# Side-chain swaps in a minibinder for a Desulfarculaceae glyoxalase

The target is a glyoxalase from Desulfarculaceae, or possibly one domain of it.

Target sequence: MELKLDHVHLRCQDLEAAVSYYQKMLGGEVVARIEARGMPLVRMKVGDVFLAFSPQRDDEPEPQSGLHWGTYELGFWVDDVQRAYEELKAKGAEFVIEPMELRPGVWAAFFLAPDGVKIEILHRD

Starting binder: RFEKLEKAREEAGEFKGFADFLVDKLRYYIEEAGDYTEEADDEAVAKLKAAIAKSPKGREAFK

Folding the sequences together gives this model.
């Protein structure tokens, strides 16, 4: 069996705000807008993976904040954490952890995205 | 292992959520290298405390 990660699906309180955020911050490219059972779904390419976005239903609870079970963060490898940090901060990203050398040769920083999503930018030498 | 870092995590008070997140990341990447020293524990404590002090957004987001 050969597997490749195709996508991560994000549930959004405000669909178009989330889509715009990932376009702006991560250079996401919308590749499809479809409608299933009257509900919109947006498919976006970010680097080598896809994100899928769909809106919160009226009967769904609010997103959990802070620490929660399941997917803890989305991690992205970058070639230079300090440079990526500076670019993202200039675009308005809200960093909770500025560039830190977690151990020799491993740098990371973390920022908050819509709907309680945490994003790690990471470089290993 | 990481006795000082874990003590600092438990003593974080209202910032425990952020401390939990930071300690998990620090331990993960340090243990990934396969080596532990008392200096790594001391450095991790310093990094934890600095990050909490510097990040009001982190303190709030992990409540």
């Amino acid at each position: 069996m050969e597997l490749k990660l195709d996508h991560v699906h994000l549930r959004c309180q405000d669909l178009e705000a989330a889509v715009s955020y990932y376009q702006k911050m991560l250079g996401g490219e919308v590749v499809a807008r479809i409608e299933a059972r009257g509900m919109p779904l947006v498919r976006m390419k970010v680097g080598d993976v896809f994100l899928a976005f769909s809106p919160q239903r009226d009967d769904e609870p609010e997103p959990q904040s802070g620490l929660h079970w399941g997917t803890y963060e989305l991690g992205f490898w970058v070639d230079d954490v300090q440079r990526a940090y500076e670019e993202l901060k200039a675009k308005g990203a809200e960093f909770v952890i500025e560039p830190m050398e977690l151990r020799p040769g491993v740098w990371a920083a973390f920022f908050l995205a819509p709907d309680g999503v945490k994003i790690e930018i990471l470089h290993r030498d | 292992r990481f006795e000082k870092l874990e003590k600092a995590r438990e003593e974080a008070g209202e910032f425990k959520g952020f401390a939990d997140f930071l300690v998990d990341k620090l331990r993960y990447y340090i243990e990934e290298a396969g080596d532990y020293t008392e200096e790594a524990d001391d450095e991790a404590v310093a990094k934890l405390k600095a990050a909490i002090a510097k990040s009001p957004k982190g303190r709030e987001a992990f409540k």

Every structure here is a model, and every verdict on binding is computed from the predicted interface, not measured.

## The face around the target's L67 and I97

Q: The binder's L22 rests on the target's I97, S55 hydrogen-bonds to the target's V96 backbone, and F62 meets its G66, L67 and K118. Does L22M+S55A+F62H make a weaker binder?

A: Yes, it is predicted to be weaker, with no reliable placement on the target. Losing a hydroxyl or making the ring more polar could be responsible. The starting binder remains the best design so far.

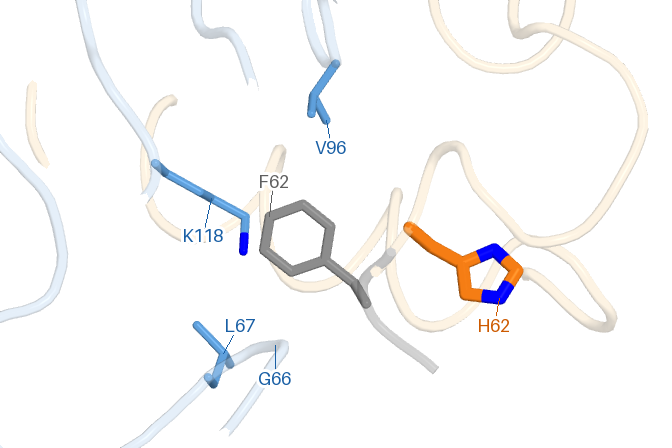
F62H near the target's G66, L67, V96 and K118, with the old side chain gray, the new one orange and target residues blue. In every panel, a dashed line is a polar contact in that particular model; the text goes by what most predictions agree on, which may be fewer bonds.

Q: The binder's D20 touches the target's L67, F21 lies among its L67, Y72, I97, F110 and K118, and I30 grazes its L102 and R103. Does D20Y+F21L+I30A bind better or worse?

A: Worse; predicted binding drops. The binding geometry becomes uncertain, and the three swaps cannot be judged separately.

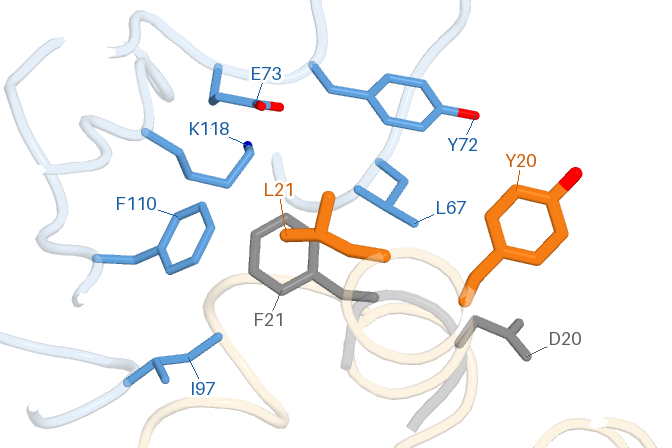
F21L and D20Y near the target's L67, Y72, I97 and F110.

## Along the target's V96 to L102 stretch

Q: The binder's F18 leans on the target's I97, while K47 touches the target's M100 and hydrogen-bonds to its E101 backbone. Does F18M+K47R outperform the starting binder?

A: Yes, in the prediction, and it becomes the best design so far. M18 only brushes the target's V96 and I97. R47 keeps the backbone bond, adds a salt bridge to E101 and lies against L102. Arginine's several hydrogen-bond donors may suit this acidic spot, though neither swap is tested alone.

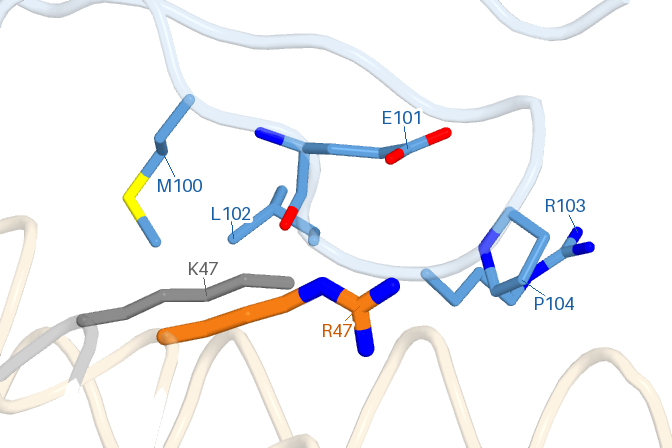
K47R beside the target's M100, E101 and L102.

Q: The binder's G58, in helix 4, lightly touches the target's V96. Does G58F weaken binding?

A: Yes, predicted binding is far weaker, and the candidate finds no dependable position. Glycine probably lets the helix approach the target closely, leaving no room for a ring.

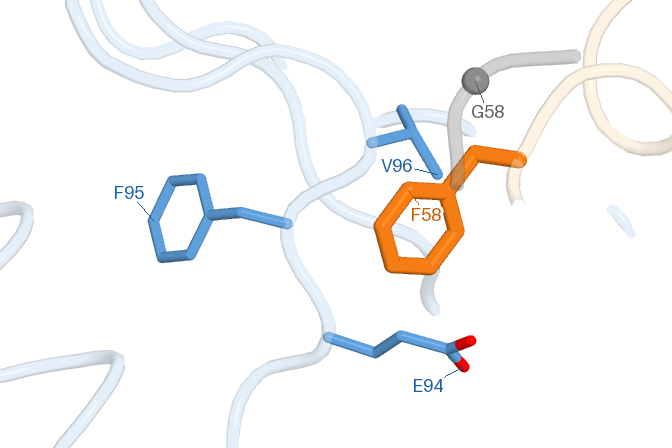
G58F beside the target's E94, F95 and V96.

Q: The binder's K25 forms salt bridges with the target's E73 and E120 and touches F110. R47 holds the target's E101 and touches L102. Is K25V+R47L better or worse?

A: Much worse, by prediction. V25 contacts the target's L102 and F110, and L47 its M100, but both positions lose their salt bridges. Hydrophobic contact seems a poor replacement for those charge pairs.

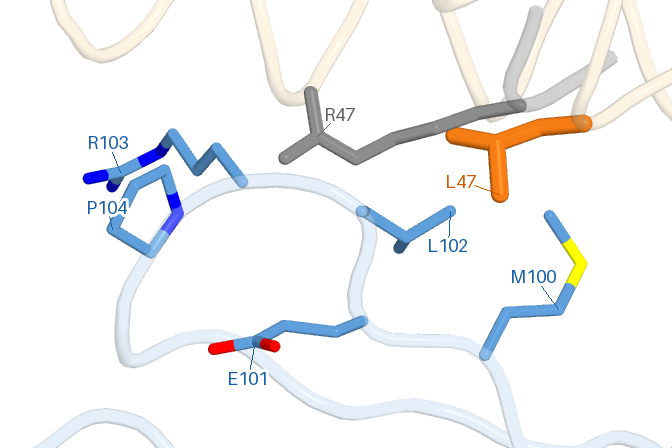
R47L beside the target's M100, E101 and L102.

## The hydrophobic patch and its charged neighbours

Q: The binder's F62 now sits against the target's V96, I97 and K118. Does F62L outperform the best design so far?

A: No, it is predicted to underperform badly, without a trustworthy docking arrangement. Leucine is hydrophobic too, so the site probably needs the size or flat face of a ring.

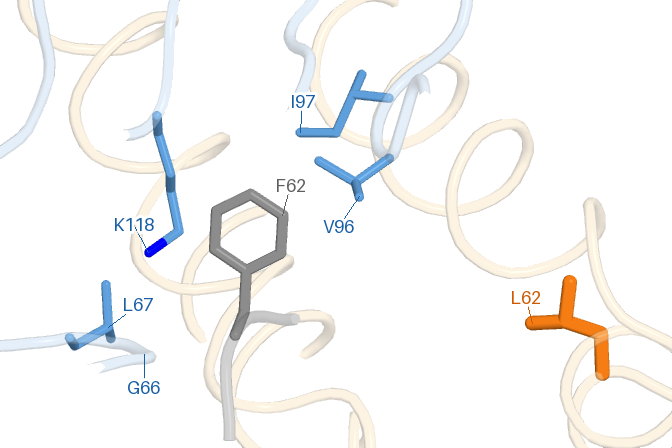
F62L, overlaid on the earlier design's pose, near the target's V96, I97 and K118.

Q: The binder's F21 contacts the target's L67, Y72, I97 and F110, K25 pairs with its E73 and E120, and E32 with its R103 and R124. Does F21K+K25D+E32I make a weaker binder?

A: Yes, far weaker in the model, which cannot place it with confidence. A charge aimed at a hydrophobic patch, an acid facing acids and lost salt bridges are all plausible causes.

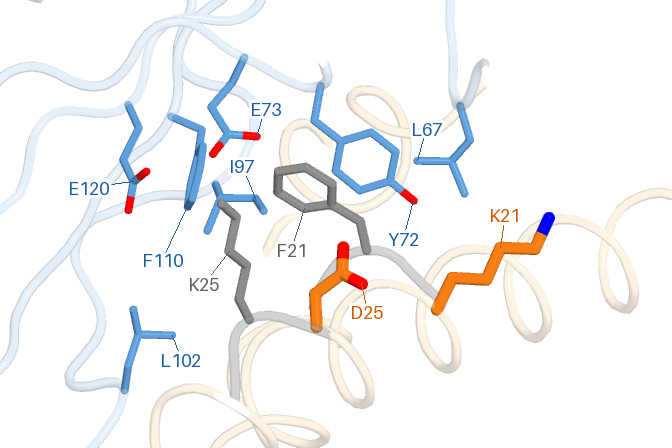
F21K and K25D, overlaid on the earlier design's pose, near the target's Y72, E73, F110 and E120.

Q: The binder's K25 bridges to the target's E73 and E120, and R47 to its E101. Would K25E+R47Y bind better or worse?

A: Predicted binding falls steeply, and no clear pose emerges. Both positive charges are gone, and E25 would probably repel the glutamates that lysine attracted.

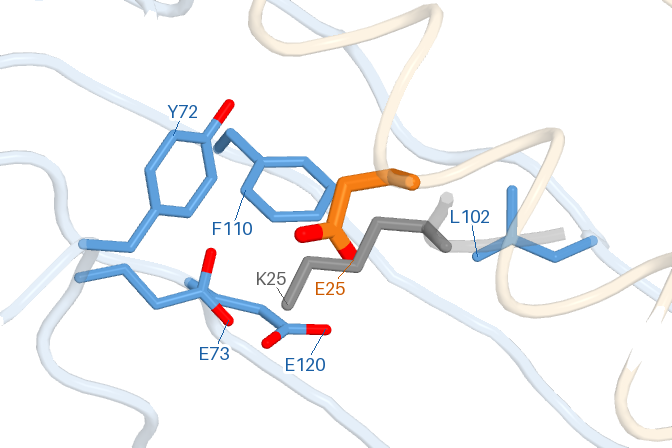
K25E near the target's E73, F110 and E120.

Q: The binder's L22 lies on the target's I97 and M100, while K25 and R47 pair with target glutamates. Does L22I+K25V+R47W beat the best design so far?

A: No, it is predicted to fall far short, and its placement is unresolved. The same two charges are lost again, which may be explanation enough, so little can be said about I22.

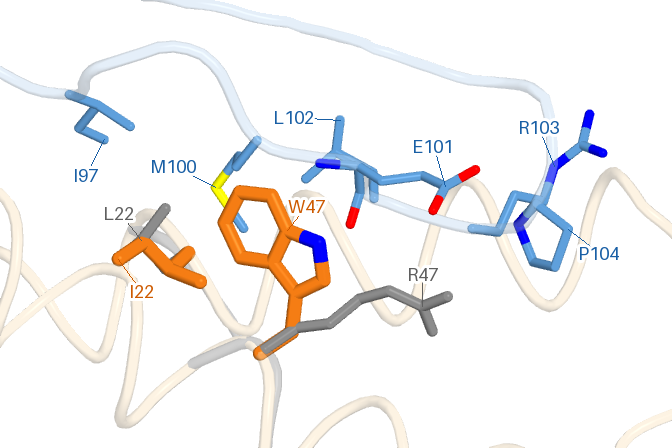
R47W and L22I, overlaid on the earlier design's pose, near the target's I97, M100 and E101.

Q: Does F62W weaken the binder, given that its F62 touches the target's V96, I97 and K118?

A: No, predicted binding is equivalent, and F62 stays. Tryptophan keeps those contacts and also reaches the target's L67. A larger aromatic side chain apparently fits without offering an advantage.

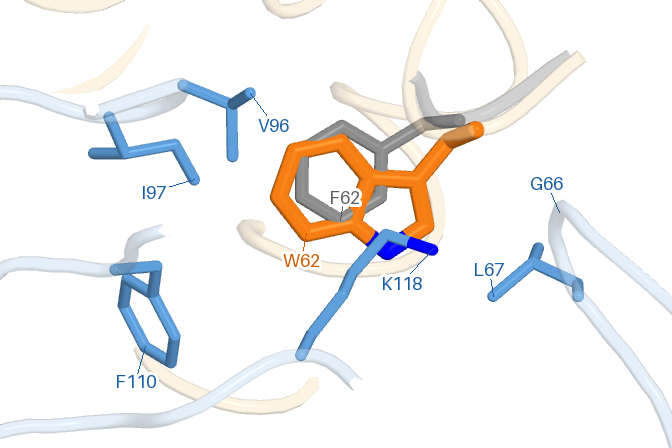
F62W among the target's L67, V96, I97 and K118.

Q: The binder's A33 touches the target's R103, and R47 bonds to both the backbone and side chain of its E101. Is A33Q+R47I better or worse?

A: Worse; modelled binding drops. Q33 gains a hydrogen bond to the target's R103, but I47 merely skims E101 and L102. Losing arginine's polar hold is the likelier cause.

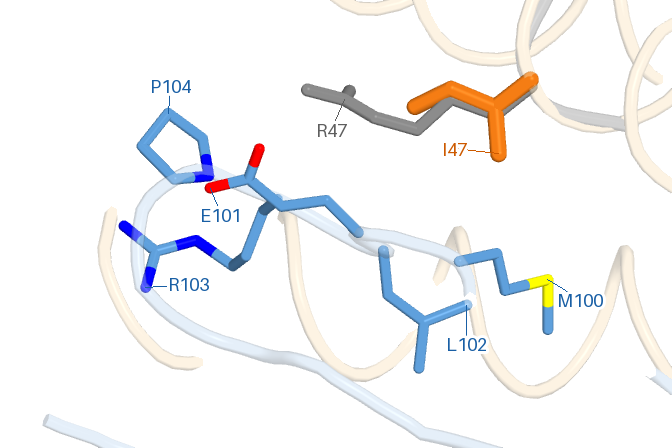
R47I beside the target's E101 and L102.

Q: The binder's F21 and F62 flank the target's I97. Y29 covers the target's L102, R103, V106 and L122, with a backbone hydrogen bond to R103. Does F21H+Y29I+F62V outperform the best design so far?

A: No, it is predicted to do far worse, with no credible pose. Three large side chains become smaller or more polar at once, probably stripping away much of the packing.

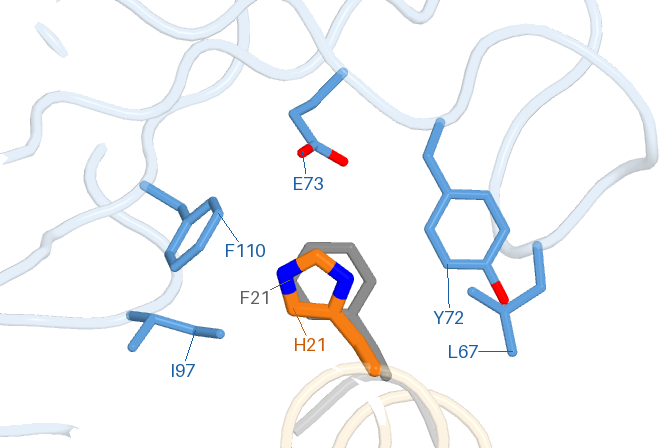
F21H, overlaid on the earlier design's pose, near the target's L67, Y72, I97 and F110.

Q: Does F62M give a weaker binder than F62, whose ring meets the target's V96, I97 and K118?

A: Yes, the prediction is weaker. Methionine retains only the V96 contact. Taken with the leucine and tryptophan candidates, this suggests that position 62 needs a large aromatic surface.

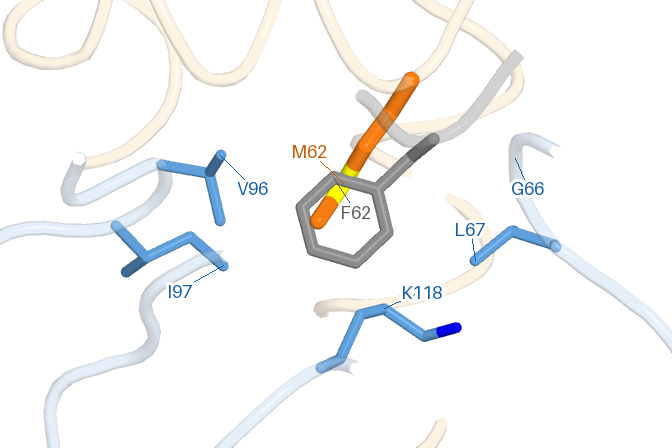
F62M near the target's V96, I97 and K118.

## The region around the target's R103 and the binder's helix 3

Q: The binder's Y29 spans the target's L102, R103, V106 and L122. Does Y29R bind better or worse?

A: Better; predicted binding improves, making this the best design so far. R29 keeps those contacts and the backbone hydrogen bond to R103, despite lying near the target's positively charged R124. Its long side chain may pack much as the ring did. Elsewhere the binder's K25, R47 and K57 gain contacts, but the cause of the improvement is unclear.

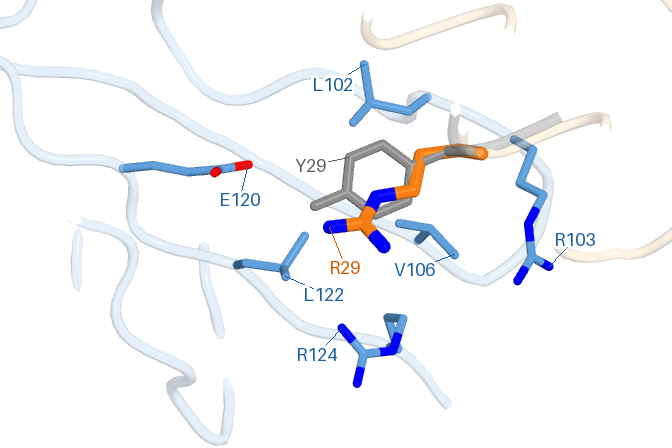
Y29R among the target's L102, R103, V106, L122 and R124.

Q: The binder's A33 touches the target's R103, while V45 has no consistent target contact. Does A33Q+V45A outperform the best design so far?

A: No, they are predicted to perform alike, so neither swap is kept. Q33 rests against R103 much as alanine did, and A45 stays clear of the target. Both positions seem tolerant.

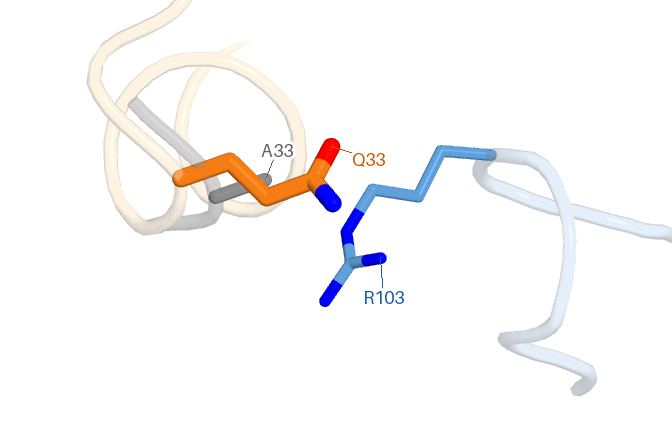
A33Q beside the target's R103.

Q: The binder's R29 covers the target's L102, R103, V106 and L122. S55 touches the target's I97 and hydrogen-bonds to its E98 backbone. Does R29H+S55H weaken binding?

A: Yes, greatly, according to the model, which settles on no firm pose. Histidine may be too short at 29, too bulky at 55, or both.

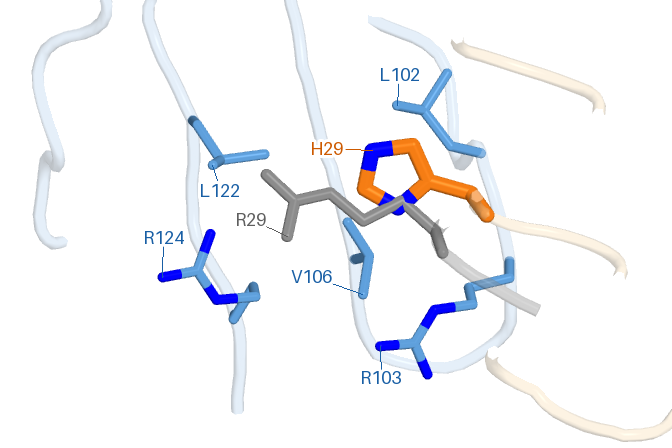
R29H near the target's L102, R103, V106 and R124.

Q: The binder's L22 lies against the target's I97 and M100, and E32 forms a salt bridge with its R103. Is L22Y+E32L better or worse?

A: Far worse in predicted binding, with its position on the target in doubt. Tyrosine may crowd the space that leucine filled, and L32 cannot pair with arginine.

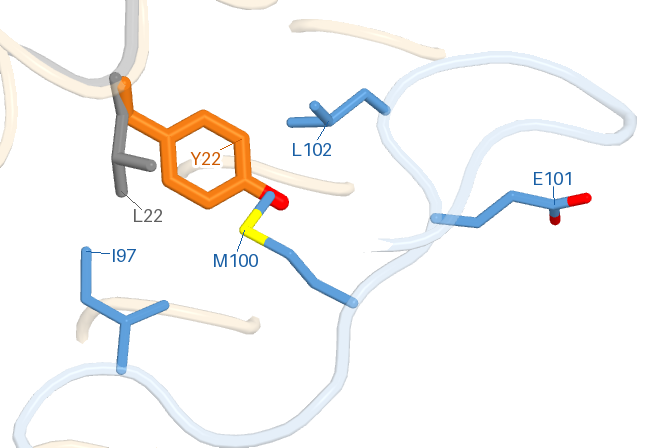
L22Y, overlaid on the earlier design's pose, near the target's I97 and M100.

Q: The binder's F21 contacts the target's L67, Y72, I97 and F110, R29 lies across its L102 and R103 near R124, and V45 makes no lasting contact. Does F21L+R29Y+V45A outperform the best design so far?

A: Yes, it is predicted to, and all three swaps carry forward. L21 keeps the target's Y72 and F110, and the binder's F62 now reaches F110 too. Y29 touches the target's L102, R103, V106 and R124 without the like-charge pairing, while A45 remains out of contact.

Since tyrosine did less well than arginine earlier, its return is an unlikely explanation by itself. A smaller residue at 21 may let F62 settle in, but F21L also appeared in a weaker candidate, and no single swap can take the credit.

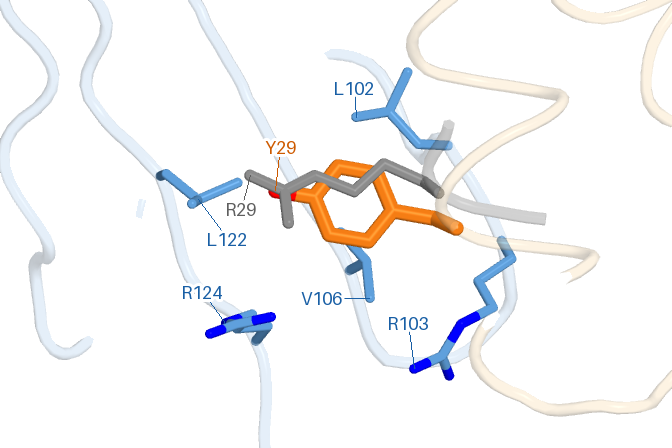
R29Y among the target's L102, R103, V106 and R124.

Q: The binder's A46, in helix 3, has no regular contact with the target. Does A46E make a weaker binder?

A: No, just an equivalent one by prediction, and A46 stays. The glutamate also makes no stable contact, so it probably faces solvent.

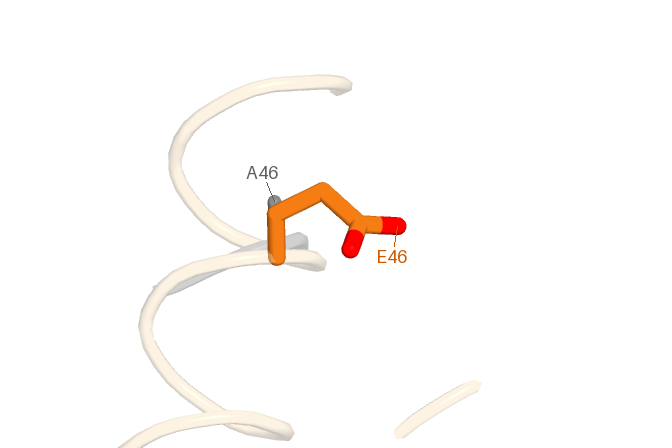
A46E, with no target residue close enough to draw.

## What this target wants from a binder

The best design overall carries F18M+F21L+V45A+K47R. It is predicted to bind far better than the starting binder, with a confidently modelled interface.

Final binder: RFEKLEKAREEAGEFKGMADLLVDKLRYYIEEAGDYTEEADDEAAARLKAAIAKSPKGREAFK

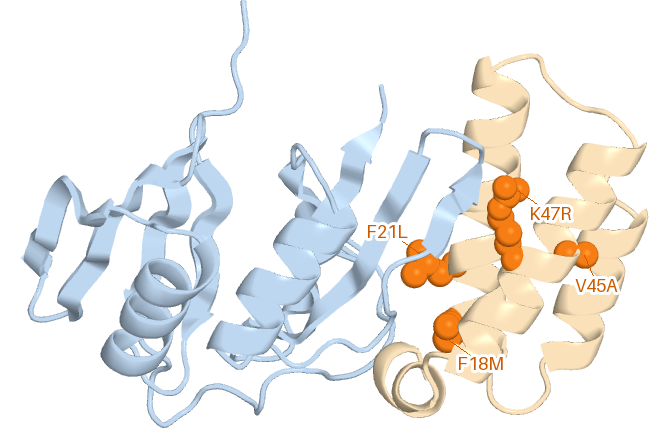
The final complex, with the target pale blue, the binder pale orange and side chains that differ from the start as orange spheres.

The predictions favor hydrophobic cover for the target's Y72, V96, I97, M100 and F110, supplied by the binder's M18, L21, L22 and F62. Position 62 does best with phenylalanine or tryptophan. Position 29 accepts tyrosine or arginine, both long enough to span the target's L102, R103 and V106.

They also favor complementary charges: the binder's K25 for the target's E73 and E120, R47 for its E101, and E32 for its R103 and R124. Every candidate that removed one of these charges fared worse, though always with other swaps present. Binder positions 33, 45 and 46 appear more forgiving.

Where the binder meets the target's backbone at V96 and E98, the models favor keeping the small G58 and S55. They argue against bulk at 58, leucine or methionine at 62, an acid at 25, and trading salt bridges for hydrophobic side chains.